Mutations in a minibinder against a Desulfonauticus ATPase domain

A tryptophan on a β-strand marks the binding site on the histidine kinase-like ATPase domain-containing protein from Desulfonauticus. Other aromatic side chains and several charged ones surround it. The binder is a 63-residue helical miniprotein that meets this surface mainly through its third helix, its first helix and its N-terminal loop.

Target sequence: MNLKIFKYNFFLKVSFYADLNCIASVMECVLDFLKGWNIDVSDFKLNLILREALNNAIIHGARLDKKKKILFWLKKEKKRLYFFIRDPGAGFNFLSFGKKPEEFCPRGWGIYLIRHYSSGCRFFYPGNKFLFWVDLEESKKNRL

Starting binder: EEPISEKEFKKAKKKLKKAVKEQGADEDIMLEIFRQILKEMGIELSEEEVETLFQPAYIIILA

Co-folded model of the target and the binder:
């Protein structure tokens, strides 16, 4: 497992090879980092959407080529957490992004799930850069 | 210790946002402008650190 980590008290960046076995380590790093900010984000929701985004980048972006790298960063601004993933792929046509998948849509169900459970998300041209965010509403009391 | 504070990052990002509005969103140009902003603020960072901090500044501005 080979993660390259840049850590500031306001920003986390992780670079790693496109290996599905790295996801658990990235998730652990993220959860530990969020504890340092005293952020009580639902572990179920975060695990669901962030794991799905990382899976998508490795499987579809890097096509399981373990010699290619995935870039991830996390930043808090006011009451919002931004999660960014850049895969090494050439991108894709994301104009239909977020709609319920049709007959054949290799990224559709994962991205649909993220759009449903995140506070918002966006691809950047050419489609290998994905941003999603979670608004830090009052969730700590309501989760008990 | 932190090579750049969150206040310094926010100031640099604000200056970068102005440049994006005036000159457009070309990533390579904006990276160079971000590097110059940090230098003018007296913040010494490695090239890798500049590039690393540029990413959240640039992407959040575009979002």
């Amino acid at each position: 497992m080979n993660l390259k980590i840049f850590k500031y008290n306001f920003f986390l960046k992780v670079s790693f090879y496109a290996d599905l076995n790295c996801i658990a380590s990235v998730m652990e790093c993220v959860l530990d980092f969020l504890k340092g900010w005293n952020i009580d984000v639902s572990d179920f929701k975060l695990n669901l959407i962030l794991r799905e985004a990382l899976n998508n980048a490795i499987i579809h972006g890097a096509r399981l080529d373990k010699k290619k790298k995935i870039l991830f960063w996390l930043k808090k601004e006011k009451k919002r957490l931004y999660f960014f993933i850049r895969d090494p792929g050439a991108g894709f046509n994301f104009l239909s992004f977020g709609k319920k998948p049709e007959e054949f849509c290799p990224r559709g169900w994962g991205i649909y799930l993220i759009r449903h459970y995140s506070s918002g998300c966006r691809f950047f041209y050419p489609g290998n850069k994905f941003l999603f965010w979670v608004d830090l509403e009052e969730s700590k009391k309501n989760r008990l | 210790e932190e090579p750049i504070s969150e206040k310094e990052f926010k100031k640099a990002k604000k200056k970068l946002k102005k440049a994006v509005k005036e000159q457009g969103a070309d990533e390579d140009i904006m990276l160079e402008i971000f590097r110059q902003i940090l230098k003018e603020m007296g913040i010494e960072l490695s090239e890798e650190e500049v590039e690393t901090l540029f990413q959240p500044a640039y992407i959040i501005i575009l979002a």

All structures and binding outcomes here are computed, and none is measured. Every mutation is in the binder. Each mutant is built on, and compared with, the best design so far, called the incumbent.

The first mutant has glutamine in place of Glu27, a second-helix residue that forms a salt bridge with target Lys129. Engineered into the starting design, the mutation is predicted to preserve binding, and the incumbent stays. Gln27 only grazes Lys129, so the salt bridge apparently contributes little.

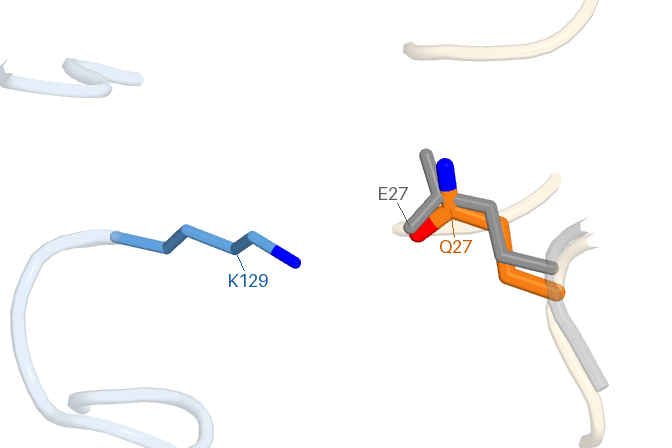
Glutamine in place of Glu27 beside target Lys129, with the old side chain gray, the new one orange and the target blue. Dashes in these pictures mark polar contacts in a single prediction; the text goes by what most predictions agree on, which may be fewer bonds.

The next has glutamine in place of Lys10, which lies in the first helix without steady target contact. When this change is modeled, the complex is stabilized, and the mutant becomes the incumbent. Gln10 hydrogen-bonds to target Glu77, although binder Glu6 now sits near that like charge. A neutral amide probably suits this spot because it can engage Glu77 without repelling nearby target Lys75.

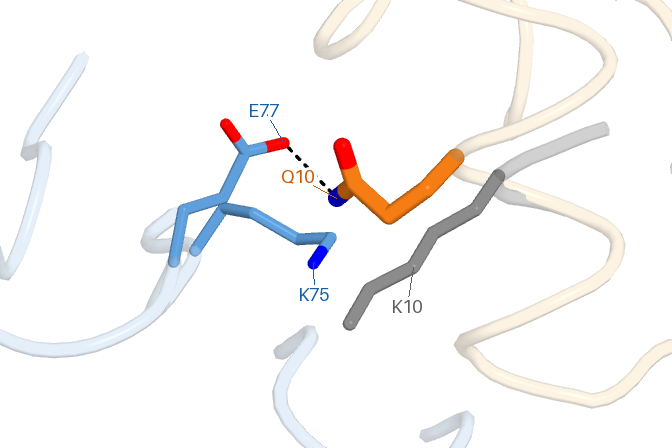
Glutamine in place of Lys10, with target Lys75 and Glu77.

Phenylalanine in place of Leu53 is paired with arginine in place of Ala63. Leu53, in the third helix, rests against target Tyr8, and the terminal Ala63 brushes target Arg122, Phe124 and Leu131. Given both mutations, the mutant is expected to fall far short of the incumbent. No reliable binding arrangement emerges. Repulsion between Arg63 and Arg122 is possible, but the two changes cannot be separated.

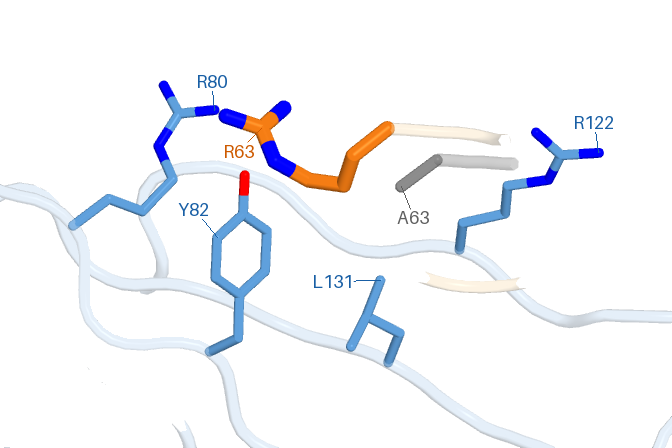
Arginine in place of Ala63, overlaid on the earlier pose, with target Arg80, Tyr82, Arg122 and Leu131.

Arginine in place of Ile59 changes a third-helix residue nestled among target Trp73, Phe84, Phe124 and Leu131. The mutation is predicted to loosen binding sharply, leaving the binder without a well-defined position. The likely cause is a long, charged side chain in a hydrophobic patch that offers little to compensate for its lost water.

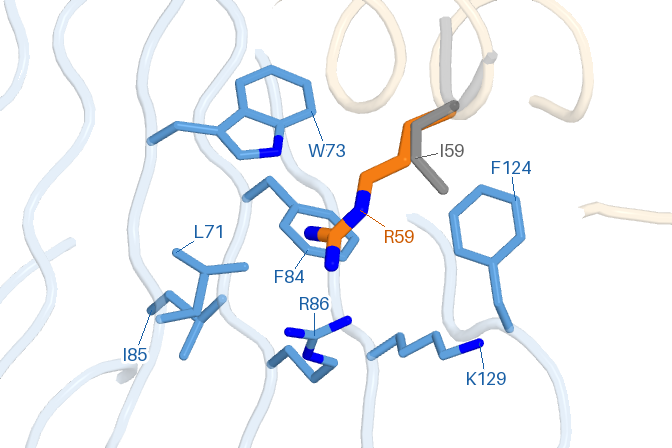
Arginine in place of Ile59, overlaid on the earlier pose, with target Trp73, Phe84, Phe124 and neighbors.

Another mutant has phenylalanine in place of Glu2 and valine in place of Leu62. Glu2, in the N-terminal loop, lies against target Tyr8, while Leu62 touches target Phe124 and makes a backbone hydrogen bond to target Arg122. In the model, the complex is destabilized. Phe2 reaches target Phe6 as well as Tyr8, and Val62 keeps the leucine's contacts, but binder Gln55 loses touch with target Trp73. These shifts do not clearly explain the decline.

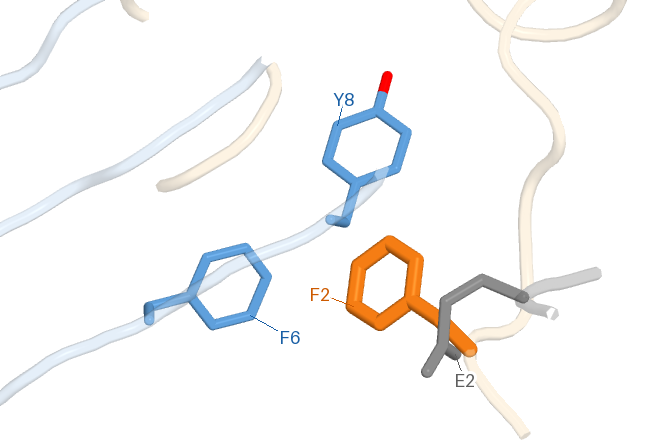
Phenylalanine in place of Glu2, with target Phe6 and Tyr8.

Leucine in place of Ile59 comes with phenylalanine in place of Ile60. Ile59 occupies the hydrophobic patch, and Ile60 lies against target Trp73, Lys75, Glu77 and Tyr82. The mutant is expected to bind far less well than the incumbent, and its placement is uncertain. Both replacements are hydrophobic, which suggests that shape matters at one or both positions.

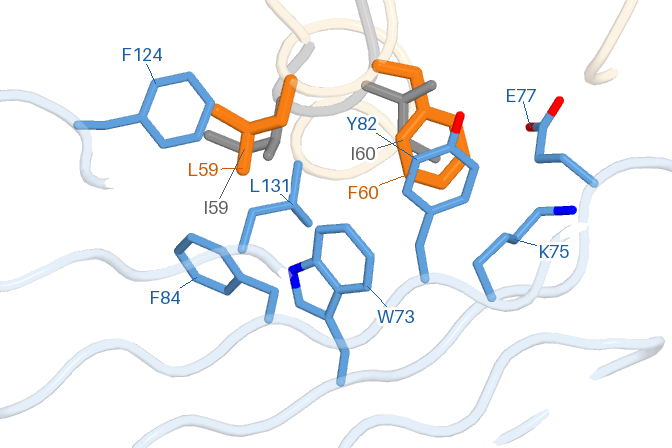
Leucine in place of Ile59 and phenylalanine in place of Ile60, with target Trp73, Tyr82, Phe84 and neighbors.

Glutamate in place of Gln10 alters the residue that hydrogen-bonds to target Glu77. Engineered into the incumbent, it loosens predicted binding. Glu10 forms a salt bridge with target Lys75 but sits close to the negative Glu77. Binder Glu6 loses its own bridge to Lys75, and Ile4 of the binder loses a backbone hydrogen bond to target Asn9. New contacts with target Phe10 apparently do not offset these losses and the repulsion.

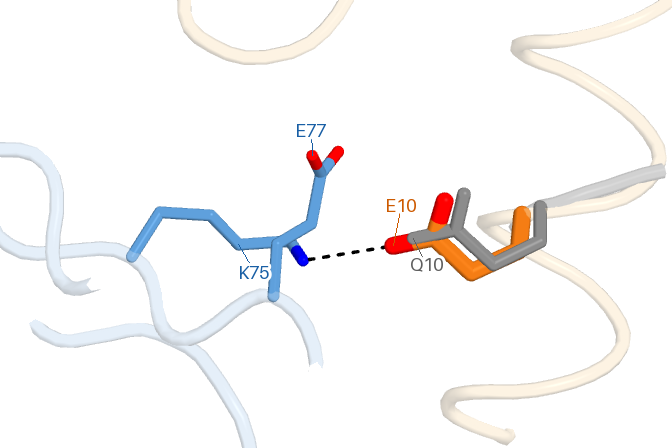
Glutamate in place of Gln10, with target Lys75 and Glu77.

Phenylalanine in place of Leu62 enlarges the residue that meets target Arg122 and Phe124 at the end of the third helix. The modeled complex is essentially unaffected, and the incumbent is retained. Phe62 keeps both interactions, and binder Ala63 gains contact with target Tyr82. The tolerance makes sense if the backbone hydrogen bond matters more here than side-chain size.

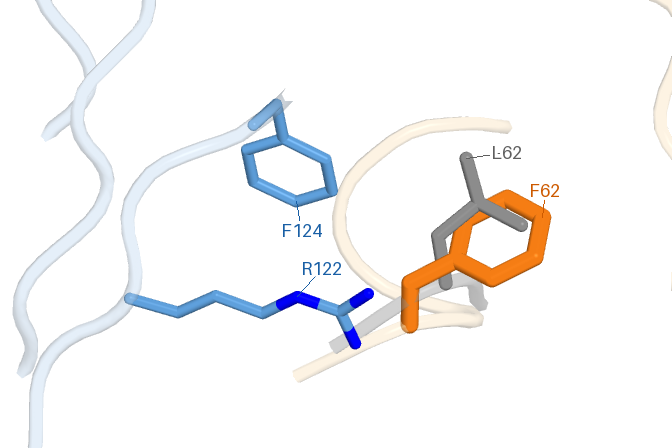
Phenylalanine in place of Leu62, with target Arg122 and Phe124.

Serine in place of Pro56 accompanies lysine in place of Ile59. Pro56 contacts target Phe11, Trp73 and Lys75, one helical turn from Ile59 and its hydrophobic patch. Given these mutations, expected binding falls far below the incumbent's, and no dependable complex is found. Lysine probably meets the same difficulty as arginine, although serine also removes nonpolar surface.

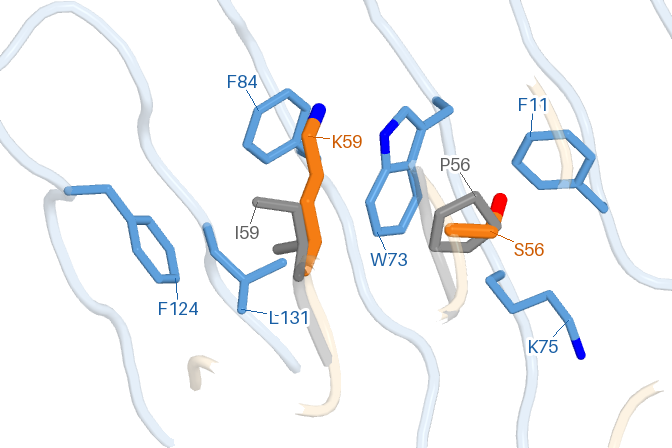
Serine in place of Pro56 and lysine in place of Ile59, overlaid on the earlier pose, with target Phe11, Trp73, Phe84 and neighbors.

The next mutant has asparagine in place of Glu6 and proline in place of Gln55. Glu6, in the first helix, forms a salt bridge with target Lys75 near target Glu77, and Gln55 leans on target Trp73. The pair is predicted to loosen binding greatly, with no settled arrangement of the chains. Asparagine cannot supply the salt bridge, and a proline next to Pro56 may distort the third helix. Either could be responsible.

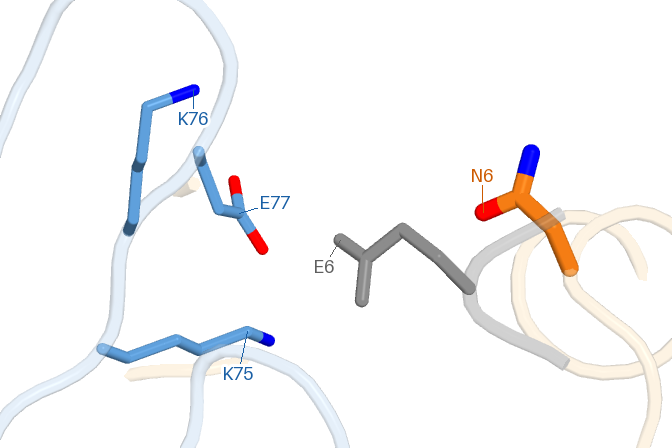
Asparagine in place of Glu6, with target Lys75, Lys76 and Glu77.

Tyrosine in place of Ser5 is combined with threonine in place of Ile59. Ser5, in the loop, only skims target Tyr8 and Asn9, whereas Ile59 fills the patch beside target Trp73. When both are modeled, the complex is strongly destabilized and its geometry is unresolved. Threonine is branched like isoleucine but smaller and polar, so it probably serves the patch poorly. An effect of Tyr5 cannot be excluded.

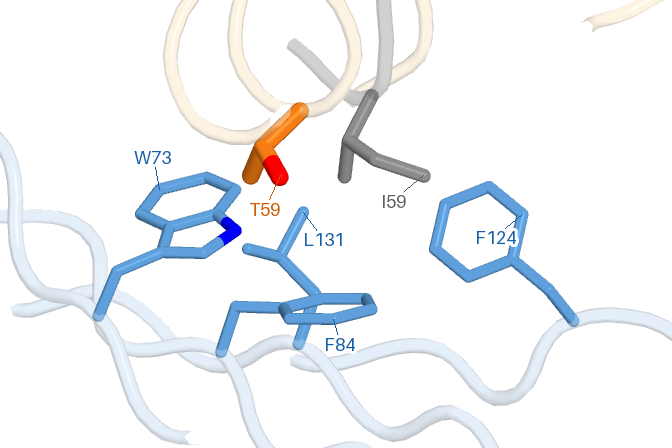
Threonine in place of Ile59, overlaid on the earlier pose, with target Trp73, Phe84, Phe124 and Leu131.

Glutamine in place of Glu2 and tyrosine in place of Glu6 change residues that contact target Tyr8 and Lys75, respectively. This mutant is expected to trail the incumbent by a wide margin, and it yields no trustworthy binding mode. Loss of the Lys75 salt bridge and the bulk of tyrosine are plausible causes, though neither mutation is isolated.

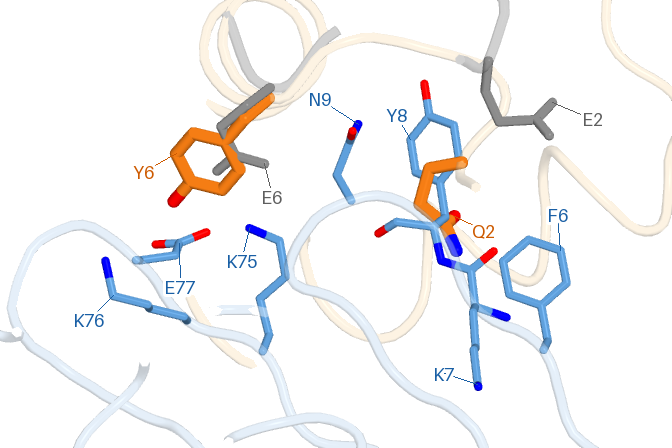
Glutamine in place of Glu2 and tyrosine in place of Glu6, overlaid on the earlier pose, with target Tyr8, Asn9, Lys75 and neighbors.

Tyrosine in place of Glu48 is paired with glutamate in place of Gln55, both in the third helix. Glu48 forms a salt bridge with target Lys4, and Gln55 touches target Trp73. Engineered into the incumbent, the pair tightens predicted binding, and both mutations are carried forward. Tyr48 lies against target Lys4 and Phe6. Glu55 hydrogen-bonds to Trp73, contacts it and target Phe84, and forms a salt bridge with target Arg86, while binder Pro56 loses contact with target Lys75. A carboxylate seems well matched to the neighboring indole NH and arginine, but either mutation may contribute.

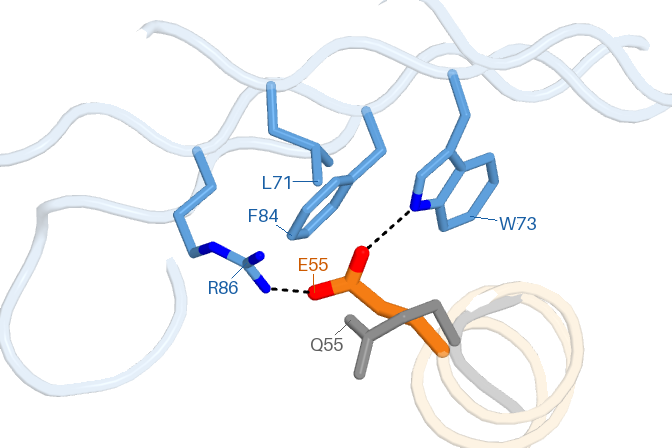
Glutamate in place of Gln55, with target Leu71, Trp73, Phe84 and Arg86.

Valine in place of Tyr48 comes with tyrosine in place of Leu53. Tyr48 contacts target Lys4 and Phe6, and Leu53 contacts target Tyr8. The modeled complex is about as stable as before, and the incumbent stands. Val48 makes no lasting contact, while Tyr53 touches Tyr8 and target Phe11. Binder Ile4 and Thr52 lose contact with Tyr8 and Phe6, respectively. Gains and losses may cancel, or Tyr48 may matter little. Position 53 can evidently hold a ring, which casts more suspicion on Arg63 in the earlier pair.

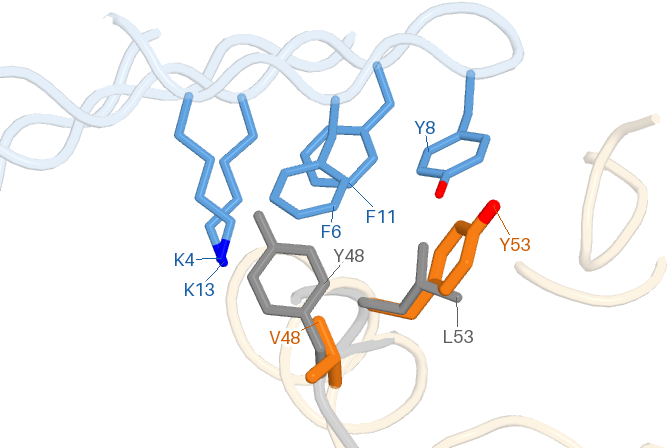
Valine in place of Tyr48 and tyrosine in place of Leu53, with target Lys4, Phe6, Tyr8, Phe11 and Lys13.

Glutamine in place of Glu55 reverts the residue that engages target Trp73, Phe84 and Arg86. Given this mutation, the mutant is expected to fall short of the incumbent. Gln55 merely rests on Trp73, without the hydrogen bond, the salt bridge or the Phe84 contact, although binder Pro56 regains target Lys75. This single change isolates a benefit of Glu55, most likely from its charge.

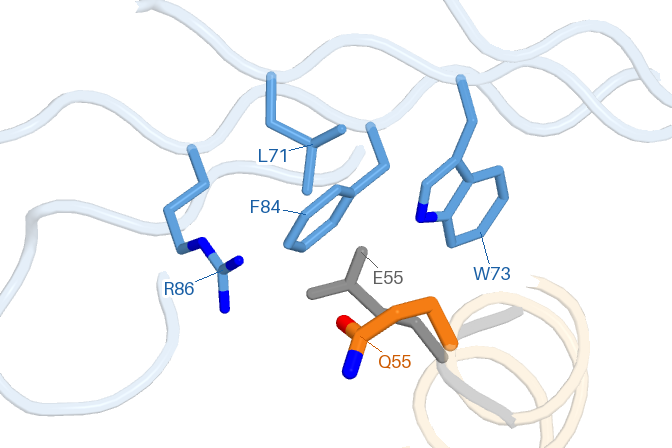
Glutamine in place of Glu55, with target Leu71, Trp73, Phe84 and Arg86.

Another mutant has lysine in place of Pro3 and proline in place of Glu6. Pro3 lies against target Tyr8, and Glu6 now hydrogen-bonds to Tyr8 besides pairing with target Lys75. The mutations are predicted to loosen binding. Lys3 finds no steady partner, and Pro6 touches only target Asn9. Losing the Tyr8 interactions and the salt bridge probably accounts for the decline, in unknown proportions.

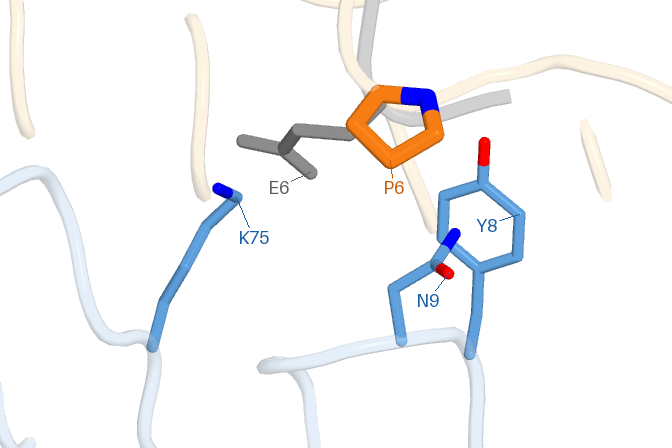
Proline in place of Glu6, with target Tyr8, Asn9 and Lys75.

Tyrosine in place of Glu2 accompanies arginine in place of binder Lys13. Glu2 touches target Tyr8 and Asn9 and hydrogen-bonds to the latter, while Lys13, in the first helix, forms a salt bridge with target Glu77. When the pair is modeled, the complex is destabilized. Arg13 keeps the bridge, and Tyr2 touches the same residues but loses the hydrogen bond. That loss is a plausible cause, although arginine may share responsibility.

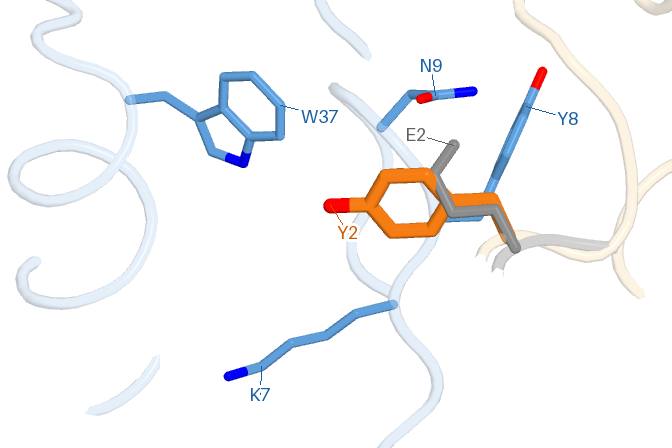
Tyrosine in place of Glu2, with target Lys7, Tyr8, Asn9 and Trp37.

Phenylalanine in place of Ile60, this time alone, changes the residue against target Trp73, Lys75, Glu77 and Tyr82. The mutant is expected to bind less well than the incumbent. Phe60 keeps those partners, but binder Glu55 no longer rests against Trp73. Binder Glu27 gains a bridge to target Arg86, and binder Glu49 reaches target Phe6, suggesting that the larger ring shifts the fit. The decline is milder than with Leu59 present, which implicates that leucine, although the incumbent has since changed.

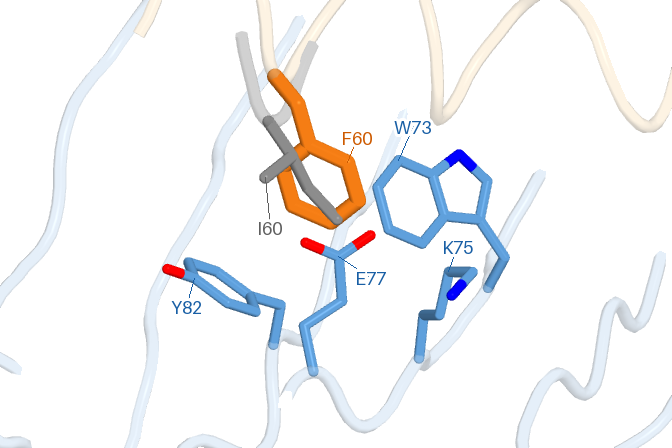
Phenylalanine in place of Ile60, with target Trp73, Lys75, Glu77 and Tyr82.

Glutamine in place of Glu2 is combined with isoleucine in place of Pro56. Glu2 contacts target Tyr8 and hydrogen-bonds to target Asn9, and Pro56 lies against target Phe11 and Trp73. Engineered into the incumbent, the pair is predicted to tighten binding, and both mutations are kept. Gln2 adds a hydrogen bond to the Asn9 backbone, and Ile56 extends to target Lys75. Binder Phe9 gains target Phe10, and binder Glu49 gains target Phe6 and a hydrogen bond to Tyr8. Binder Glu55 no longer rests against Trp73, and binder Glu6 is no longer close to target Glu77. The amide can donate as well as accept hydrogen bonds, and isoleucine offers more nonpolar surface and a backbone NH for the helix, so either may help. Gln2's presence here also points to Tyr6 as the likelier liability in their earlier pairing.

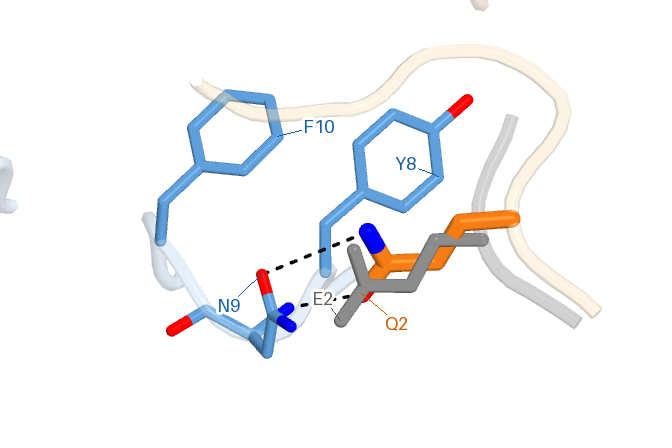
Glutamine in place of Glu2, with target Tyr8, Asn9 and Phe10.

This mutant is the best design overall. It carries Gln2, Gln10, Tyr48, Glu55 and Ile56, has a confidently modeled interface, and is predicted to bind far better than the starting design.

Final binder: EQPISEKEFQKAKKKLKKAVKEQGADEDIMLEIFRQILKEMGIELSEYEVETLFEIAYIIILA

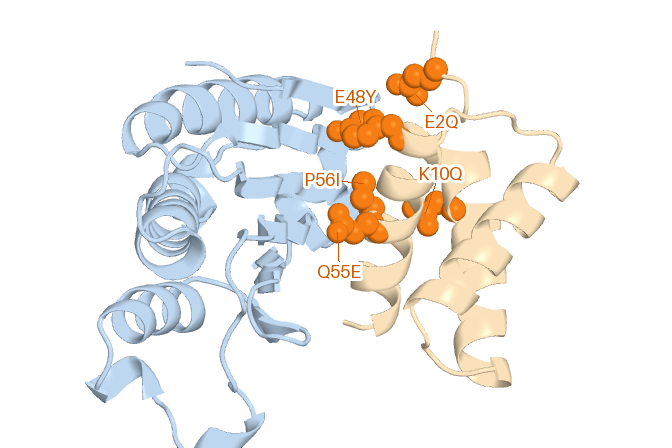
The final complex, with the target pale blue, the binder pale orange and side chains that differ from the start as orange spheres.

The predictions favor a hydrophobic third-helix face against target Trp73 and its neighbors. Isoleucine is preferred at binder position 59, where every mutant with a replacement fares far worse, although only arginine is tested alone. Isoleucine also surpasses phenylalanine at 60 and appears at 56 in the best design. Beside this core, position 55 favors glutamate, which reaches target Trp73 and Arg86.

Near target Lys75 and Glu77, the predictions favor neutral glutamine at binder position 10 over either lysine or glutamate. They also support keeping glutamate at 6, though it is only ever changed in pairs. Position 2 appears to suit a polar side chain that hydrogen-bonds to target Asn9, with binder Pro3 against target Tyr8. Positions 27 and 62, and probably 48 and 53, allow more freedom. The changes to avoid are charge or altered shape at 59, added bulk at 60, loss of the carboxylate at 55 and, less certainly, replacement of Glu6, an aromatic ring at 2, proline at 55 or arginine at 63.